Our starting design is a 75-residue minibinder with two helices joined by a loop, and for now it has no dependable position on its target, an ATPase from Amycolatopsis, or possibly one domain of it. Every structure and effect here comes from computer prediction of the interface, not from measurement.

Here is the target: MFERFTGDARAAVVEAQRDALAHNSPEIAPLQVLTALLRVPDSGARRVLHRLGVPAEEIVAEAERVRRRGGISLAEAEALGEFGIDVDEIVDRIERAHGPNALDAARARPGRRGRVPLTGDAKKTLELSLKELVRAGGKRLGSEHILLALAVLRGPASDVLARFGLDAPRLRQAVS

And here is the starting binder: MSSDSFLKYDDEQIEELAKQIAKFAQKRKKTKTKSSQANFISSTAIILEFLGIDAEKFLKKFSKSKKKLEEEEEE

Structure prediction before any mutation:
């Protein structure tokens, strides 16, 4: 199955599993795929971002902040602040009481062991990346195709990418 | 000055909060996937429960507000 993946695309999948276990994540969603993808050094995805002048490290930092907030966006956190709810402070308090990443982990189903599952949306991301590979006329699925697919599938990952000016049309041009 | 005093909410305040969060959930539905919406609702409920807000009461009012917003949008 993974014979058609480049080394960096395979490394991204492996890193997503490692990261999910390290953070007690209930699942591997597109947001975790994004973070893992950009942590693979010298990858096609990182080269695309470098060409576009967008710092991969800042994207990872923003994605990690969104994960800690359980997927609550900065704008949503600010709006909750108008009700006297300081989301970042509450997340810090939850983590002090229950350990790192506790808000995101609290959404986990009891009884999971060993391997962290991909969400339906993360599986759709991989399917979309194959479509983008075929559209570009390539033979091997690279991390750059996964990056593009993350911008195509609407959700927290595409929202993070959009904050850095990375929408599907712009990324599609850069990958082609 | 006490963080406890501004973290306590009566039923009317919970309803206003639920209305605002329903607006965010509706916005996510238009521009984002269903799982993104569900994750947002889930995480918000956990935060409110940690603050001592009755999550079941909040979610009930939220569901009413979300349904009303969906009906208004179709008109």
């Amino acid at each position: 199955m993974f014979e058609r993946f480049t080394g960096d695309a395979r490394a991204a999948v492996v890193e997503a599993q490692r990261d999910a276990l390290a953070h007690n994540s209930p699942e591997i969603a597109p947001l975790q795929v994004l973070t893992a993808l950009l942590r693979v050094p010298d990858s096609g995805a990182r080269r695309v971002l470098h060409r576009l002048g967008v710092p991969a490290e800042e994207i990872v930092a923003e994605a990690e902040r969104v994960r800690r907030r359980g997927g609550i966006s900065l704008a949503e956190a600010e709006a909750l602040g108008e009700f006297g709810i300081d989301v970042d402070e509450i997340v810090d308090r939850i983590e002090r009481a229950h350990g790192p990443n506790a808000l995101d982990a609290a959404r986990a189903r009891p009884g999971r062991r060993g391997r962290v599952p991909l969400t339906g949306d993360a599986k759709k991301t991989l399917e979309l990346s194959l479509k983008e590979l075929v559209r570009a006329g390539g033979k091997r699925l690279g991390s750059e195709h996964i990056l593009l697919a993350l911008a195509v599938l609407r959700g927290p990952a595409s929202d993070v990418l959009a904050r850095f000016g990375l929408d599907a049309p712009r990324l599609r041009q850069a990958v082609s | 000055m006490s963080s406890d005093s501004f973290l306590k909410y009566d039923d009317e305040q919970i309803e206003e909060l639920a209305k605002q969060i329903a607006k965010f959930a509706q916005k996510r539905k238009k521009t984002k996937t269903k799982s993104s919406q569900a994750n947002f609702i889930s995480s918000t409920a956990i935060i409110l429960e940690f603050l001592g807000i009755d999550a079941e009461k909040f979610l009930k009012k939220f569901s009413k507000s979300k349904k009303k917003l969906e009906e208004e949008e179709e008109e």

We compare each candidate with the best design so far, which we call the reference. The first combines three edits in the binder's second helix: Ser35 to Phe, Ser43 to Asp and Phe50 to Leu. Predicted binding is reduced. The helix gains a ring in one place, loses one in another and picks up a negative charge, but neither version docks reliably, so contacts cannot tell us why.

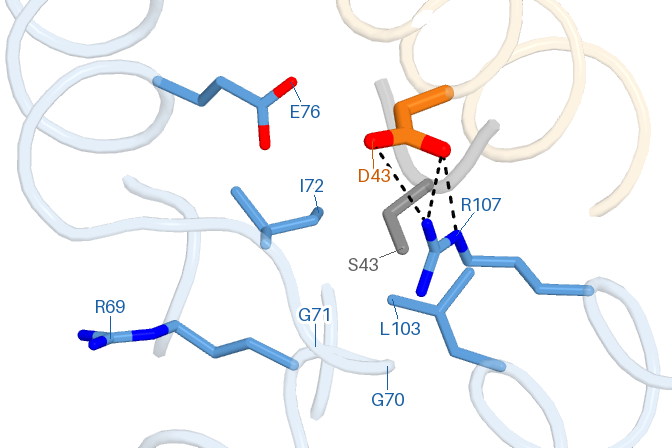
Ser43 to Asp, with the old side chain in gray, the new one in orange, and target residues including Gly70, Ile72 and Arg107 in blue. Each close-up shows one of several predicted models, with close polar atoms joined by dashes; the discussion ignores those that don't recur across predictions.

Next we take Thr33 to His in the binder's loop, along with Ser35 to Arg and Phe50 to Asn. Predicted binding is essentially unchanged. We do get contacts to look at: His33 hydrogen bonds to target Asp121, and Arg35 forms a salt bridge with target Glu27, though it lies near the target's positive Arg109. Asn50 touches target Ile94 and makes a backbone hydrogen bond to target Arg93. None of this adds up to a gain, so the start remains our reference.

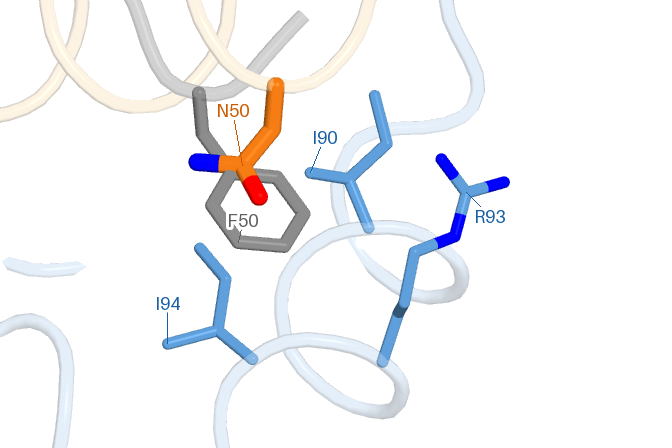
Phe50 to Asn, beside target Ile90, Arg93 and Ile94.

With Lys32 to Asn in the loop, and Thr44 to Ser and Phe50 to Met in the second helix, predicted affinity stays about level. A charge, a methyl group and a ring are gone, and the binder's position is still uncertain.

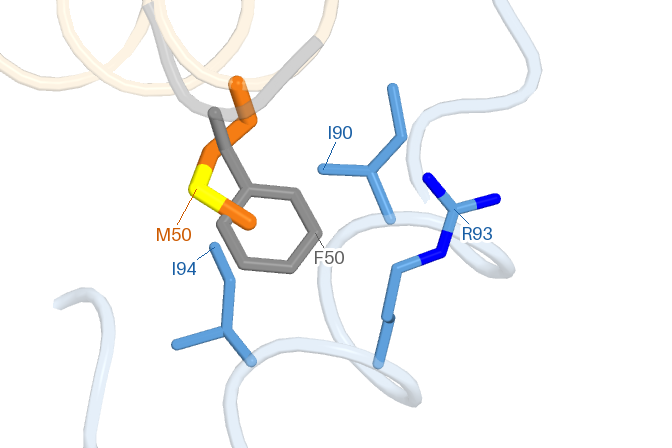
Phe50 to Met, beside target Ile90, Arg93 and Ile94.

Now consider Phe6 to Tyr and Leu7 to Ala, near the binder's N-terminus, together with Ser43 to Asp. These edits are predicted to destabilize the complex. Both candidates carrying Asp43 have lost ground, but it never comes alone, and we have no trustworthy contacts to implicate it.

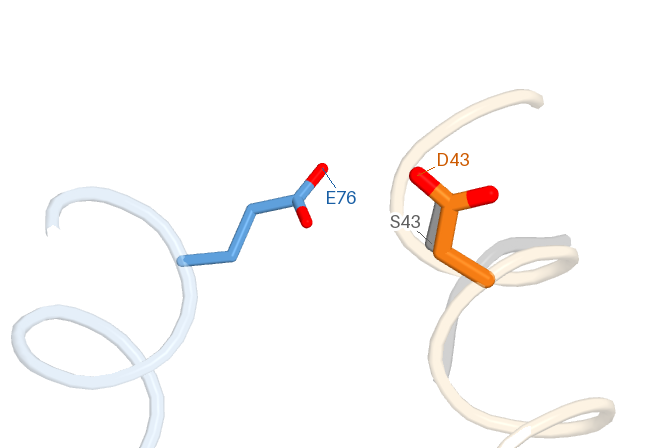
Ser43 to Asp near target Glu76, with the old binder overlaid on the new pose.

Taking Phe40 to Tyr and Leu48 to Gly, both in the second helix, gives lower predicted affinity. Glycine tends to loosen helices, which may contribute, though the binder is too poorly placed for us to say more.

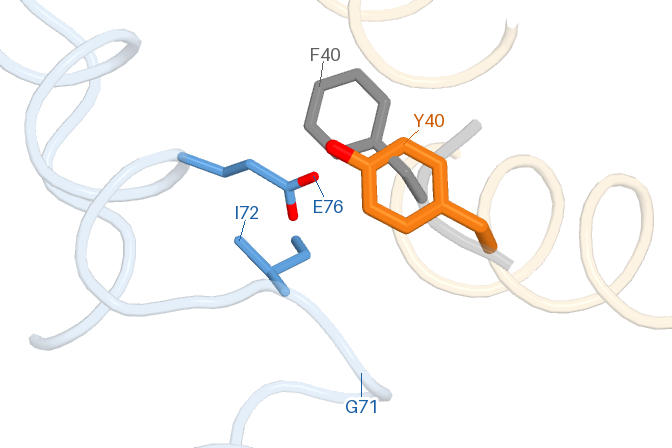
Phe40 to Tyr, with target Gly71, Ile72 and Glu76.

What about Thr33 to Arg alone? Predicted binding hardly moves. A long, positive side chain in the loop leaves the binder without a settled site.

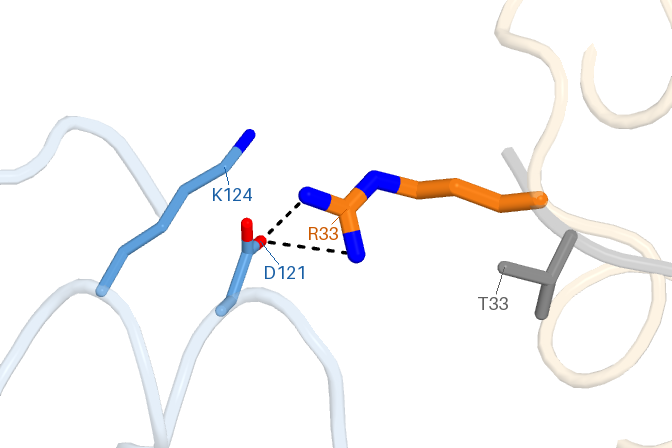
Thr33 to Arg near target Asp121 and Lys124, with the old binder overlaid on the new pose.

We turn to Ser35 to Glu, at the start of the second helix. Predicted binding is greatly improved, and the binder now has a defined seat. Glu35 rests against target Thr119 and Asp121, hydrogen bonding to Thr119 and to the backbone of target Gly120 and Asp121. You might worry about putting one acid beside another. But a carboxylate is a good acceptor for hydroxyls and backbone amides, and those bonds seem to outweigh the repulsion. Since this edit comes alone, it earns the credit, and the candidate becomes our reference.

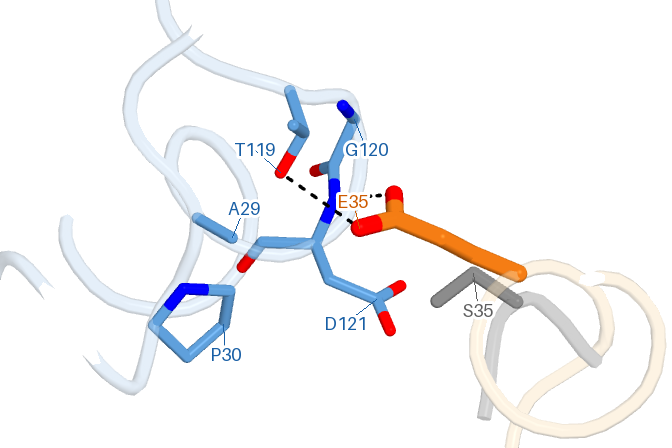
Ser35 to Glu, with target Thr119, Gly120 and Asp121.

From there we take Leu48 to Tyr, farther along the same helix. Predicted affinity is much lower. Leu48 lies against target Ile85, a natural pairing of aliphatic side chains, whereas with tyrosine the whole binder loses its clear placement. The larger ring and its polar tip probably do not fit.

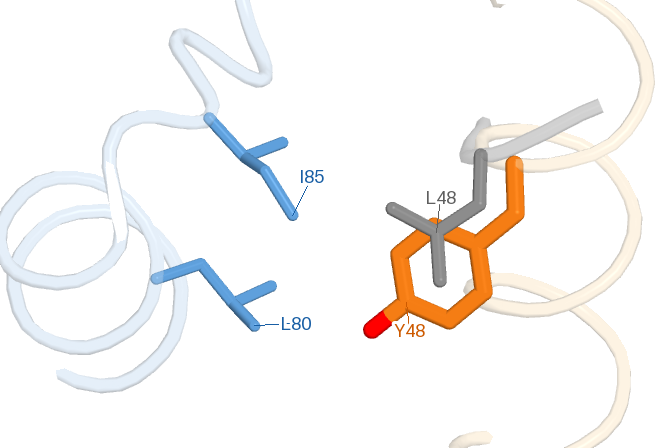
Leu48 to Tyr, beside target Leu80 and Ile85.

The edit Glu35 to Met is predicted to destabilize the complex severely. Methionine still touches target Asp121, but the hydrogen bonds are gone, and binder Lys32 and Thr33 lose contacts with target Arg154. A side chain of similar length is apparently no substitute for the carboxylate.

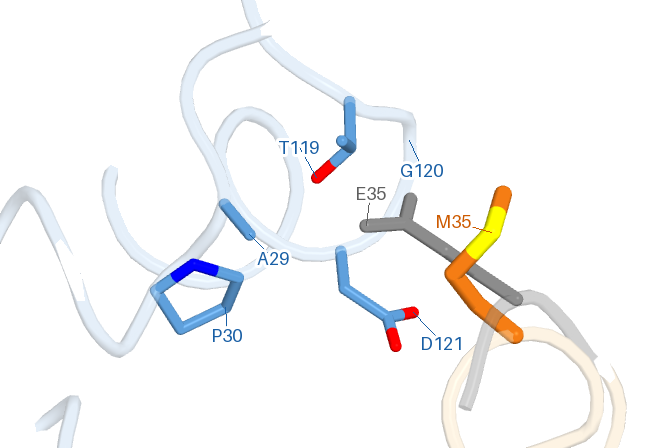
Glu35 to Met, with target Thr119, Gly120 and Asp121.

Now we pair Gln20 to Lys in the first helix with Ser42 to Lys in the second. Predicted affinity is higher. Lys20 leans on target Phe83, as the glutamine does. Where Ser42 only grazes target Arg107, the longer Lys42 lies against it, although it comes near positive target Arg109 and binder Ser43 loses its hydrogen bond to Arg107. The added packing may help, as may extra positive charge near an acidic stretch of the target. We cannot separate the edits, and both enter the reference.

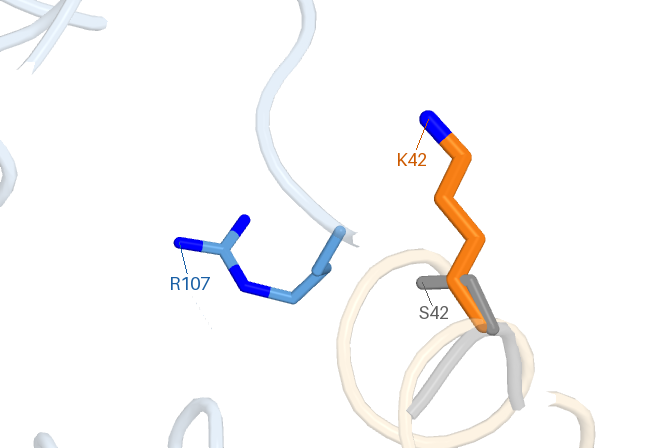
Ser42 to Lys, next to target Arg107.

Our next candidate has Phe24 to Tyr in the first helix, plus Ser43 to Phe. Predicted binding is reduced. Tyr24 keeps the same target neighbours, Glu76, Ala79 and Phe83. Phe43 reaches target Leu103 and Arg107 but gives up serine's hydrogen bond to the backbone of target Gly70, while binder Asn39 loses its hold on Arg107. That suggests crowding at position 43, without clearing the tyrosine.

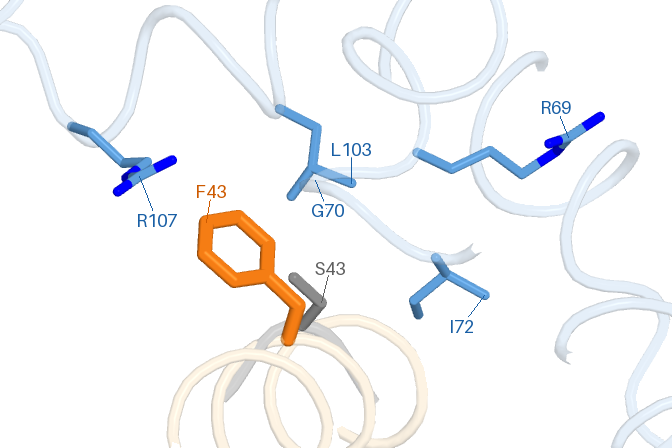
Ser43 to Phe, among target Gly70, Ile72, Leu103 and Arg107.

With Arg28 to Lys in the first helix and Phe50 to Tyr in the second, predicted affinity is lower. Arg28 forms a salt bridge with target Glu76, while lysine, despite having the same charge, finds no lasting partner. The ring at 50 shifts from target Ile94 and His98 to Ile90 and Ile94. Binder Lys32 now pairs with Glu76 and the loop loses contacts with target Arg154, so the cost may lie partly in that rearrangement.

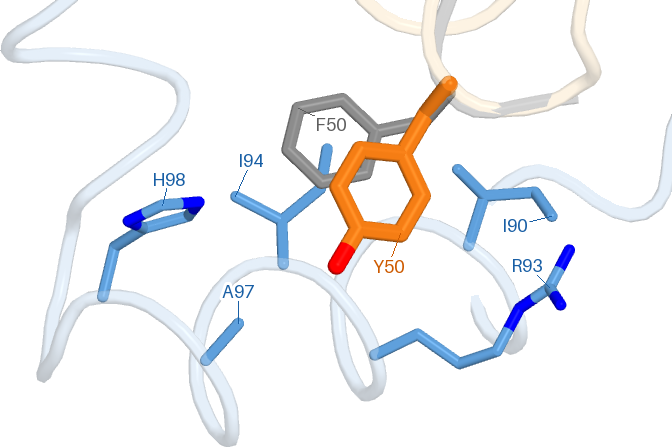
Phe50 to Tyr, with target Ile90, Ile94 and His98.

Here are three edits together: Thr31 to Trp at the end of the first helix, Ser43 to Met and Thr44 to Met. Predicted binding is sharply reduced. Each side chain actually gains packing: Trp31 on target Arg154, Met43 on target Leu103 and Arg107, and Met44 on target Leu80. Yet position 43 again loses its hydrogen bond, and binder Lys32, Asn39 and Phe40 give up existing contacts. The added bulk plausibly disturbs the fit around it.

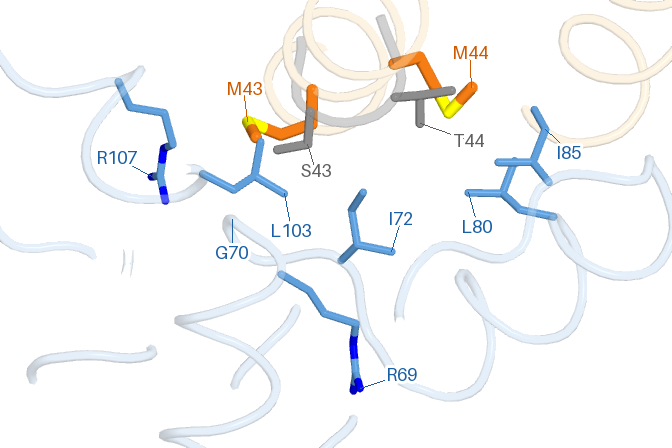
Ser43 to Met and Thr44 to Met, with target Gly70, Leu80, Leu103 and Arg107.

When we take Glu35 to Tyr, predicted affinity is far lower. The ring meets target Asp121 but reproduces none of glutamate's hydrogen bonds, and binder Thr33 loses its backbone bond to target Arg154. New contacts elsewhere, such as binder Leu17 with target Phe83, evidently do not compensate.

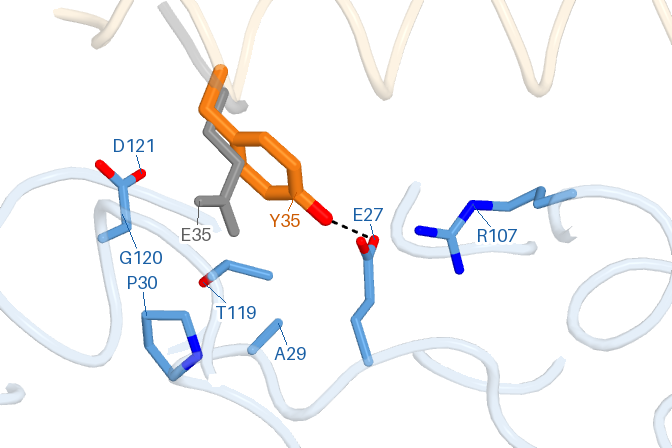
Glu35 to Tyr, with target Thr119, Gly120 and Asp121.

Next come Leu51 to Glu in the second helix and Glu75 to Gln at the binder's C-terminus. Predicted binding is about the same. Glu51 keeps leucine's contact with target Ile90 and exchanges target Ile85 for a salt bridge with target Arg93, while position 75 has no lasting contact either way. It looks like an even trade, and the reference stands.

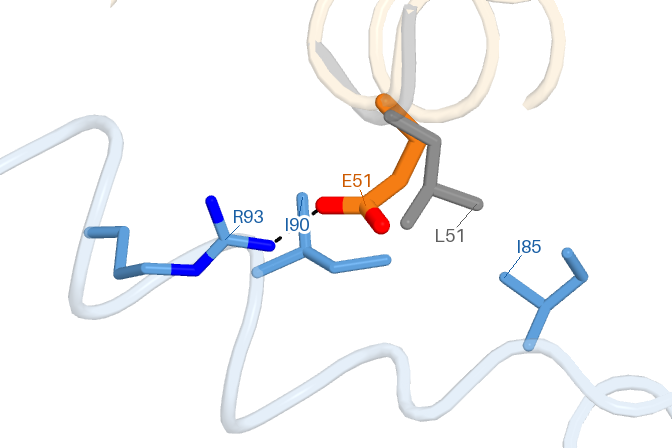
Leu51 to Glu, beside target Ile85, Ile90 and Arg93.

And Glu35 to Pro? It is predicted to destabilize the complex greatly. Proline only brushes target Arg154 and makes none of glutamate's hydrogen bonds. The adjacent binder loop suffers too, with Lys32 losing its salt bridge to target Asp159 and Thr33 its hydrogen bond to target Asp121. As with methionine and tyrosine, removing the carboxylate seems to unsettle the whole neighbourhood.

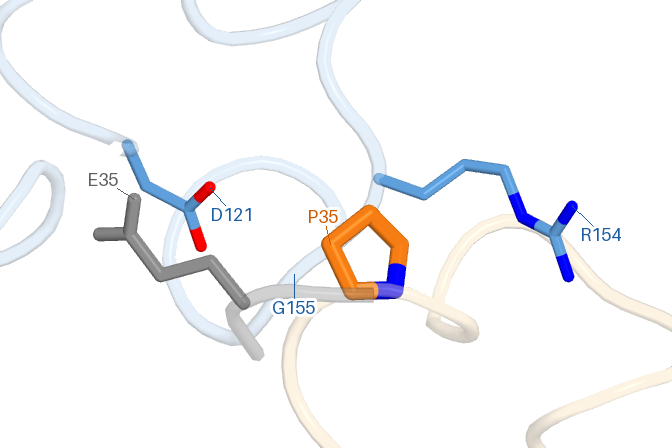
Glu35 to Pro near target Asp121, Arg154 and Gly155, with the old binder overlaid on the new pose.

Now we combine Phe6 to Leu with two second-helix edits, Ile46 to Glu and Leu51 to Glu. Together they are predicted to stabilize the complex. Position 46 trades packing against target Leu103, Ala106 and Arg107 for a salt bridge with Arg107. Glu51 again pairs with target Arg93, and position 6 makes no consistent contact before or after. Since the earlier candidate with Glu51 is neutral, Glu46 is a plausible source of the gain, but nothing isolates it. All three edits join the reference.

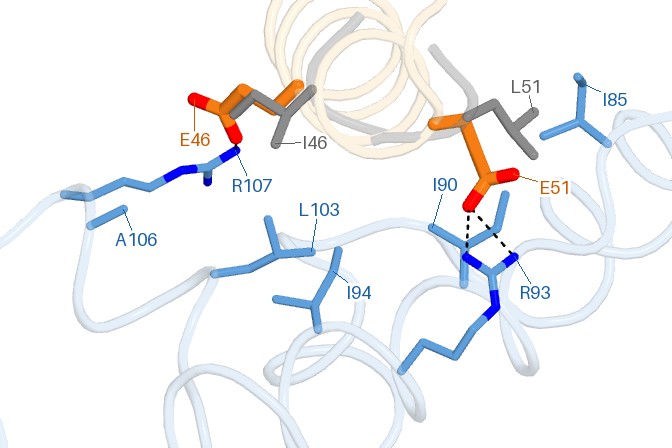
Ile46 to Glu and Leu51 to Glu, with target Ile90, Arg93, Leu103 and Arg107.

One position along, Ile47 to Val leaves predicted binding effectively unchanged. The shorter side chain keeps target Ile90 and lets go of target Leu103, which suggests that the second contact is dispensable. We keep the isoleucine.

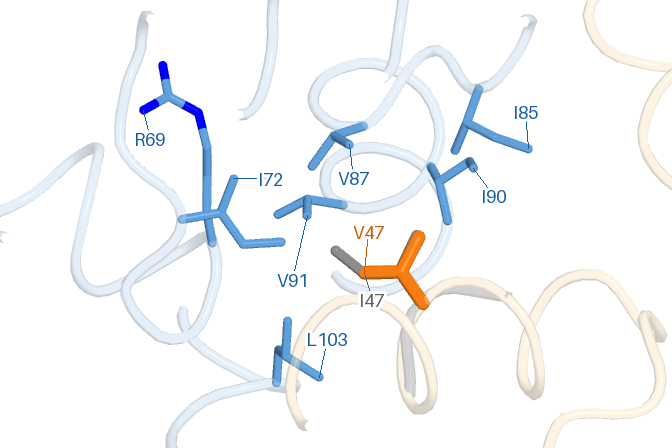
Ile47 to Val, among target Ile85, Ile90 and Leu103.

So the best design carries Phe6 to Leu, Gln20 to Lys, Ser35 to Glu, Ser42 to Lys, Ile46 to Glu and Leu51 to Glu. Its predicted binding is greatly improved over the start, and its interface is modelled with confidence.

Here is its sequence: MSSDSLLKYDDEQIEELAKKIAKFAQKRKKTKTKESQANFIKSTAEILEFEGIDAEKFLKKFSKSKKKLEEEEEE

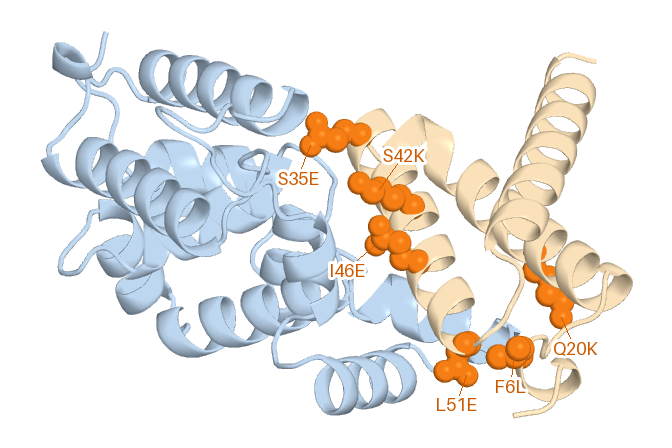
The whole final complex, with the target in pale blue, the binder in pale orange and side chains that differ from the start as orange spheres.

What, then, does this target want? Above all, the predictions favor glutamate at binder position 35, hydrogen bonding to target Thr119 and the backbone of Gly120 and Asp121. Beside it they favor a loop that stays engaged, with binder Lys32 paired to target Asp159 and binder Thr33 bonded to target Asp121 and Arg154.

They also favor a closely fitted hydrophobic face. Binder Leu17, Ile21, Phe24 and Phe40 cover the target patch around Leu80, Phe83 and Ile85, while binder Ile47, Leu48 and Phe50 meet target Ile90, Ile85 and Ile94, with valine tolerated at 47. Around that face go complementary charges: binder Arg28 for target Glu76, and binder Glu46 and Glu51 for target Arg107 and Arg93. The binder's lysines at 20 and 42 are supported only as a pair.

The predictions argue most clearly against replacing the binder's Glu35 or putting tyrosine at 48. More tentatively, because those edits come in groups, they disfavor lysine at 28 and bulk at 43, where a small serine can hydrogen bond to the backbone of target Gly70.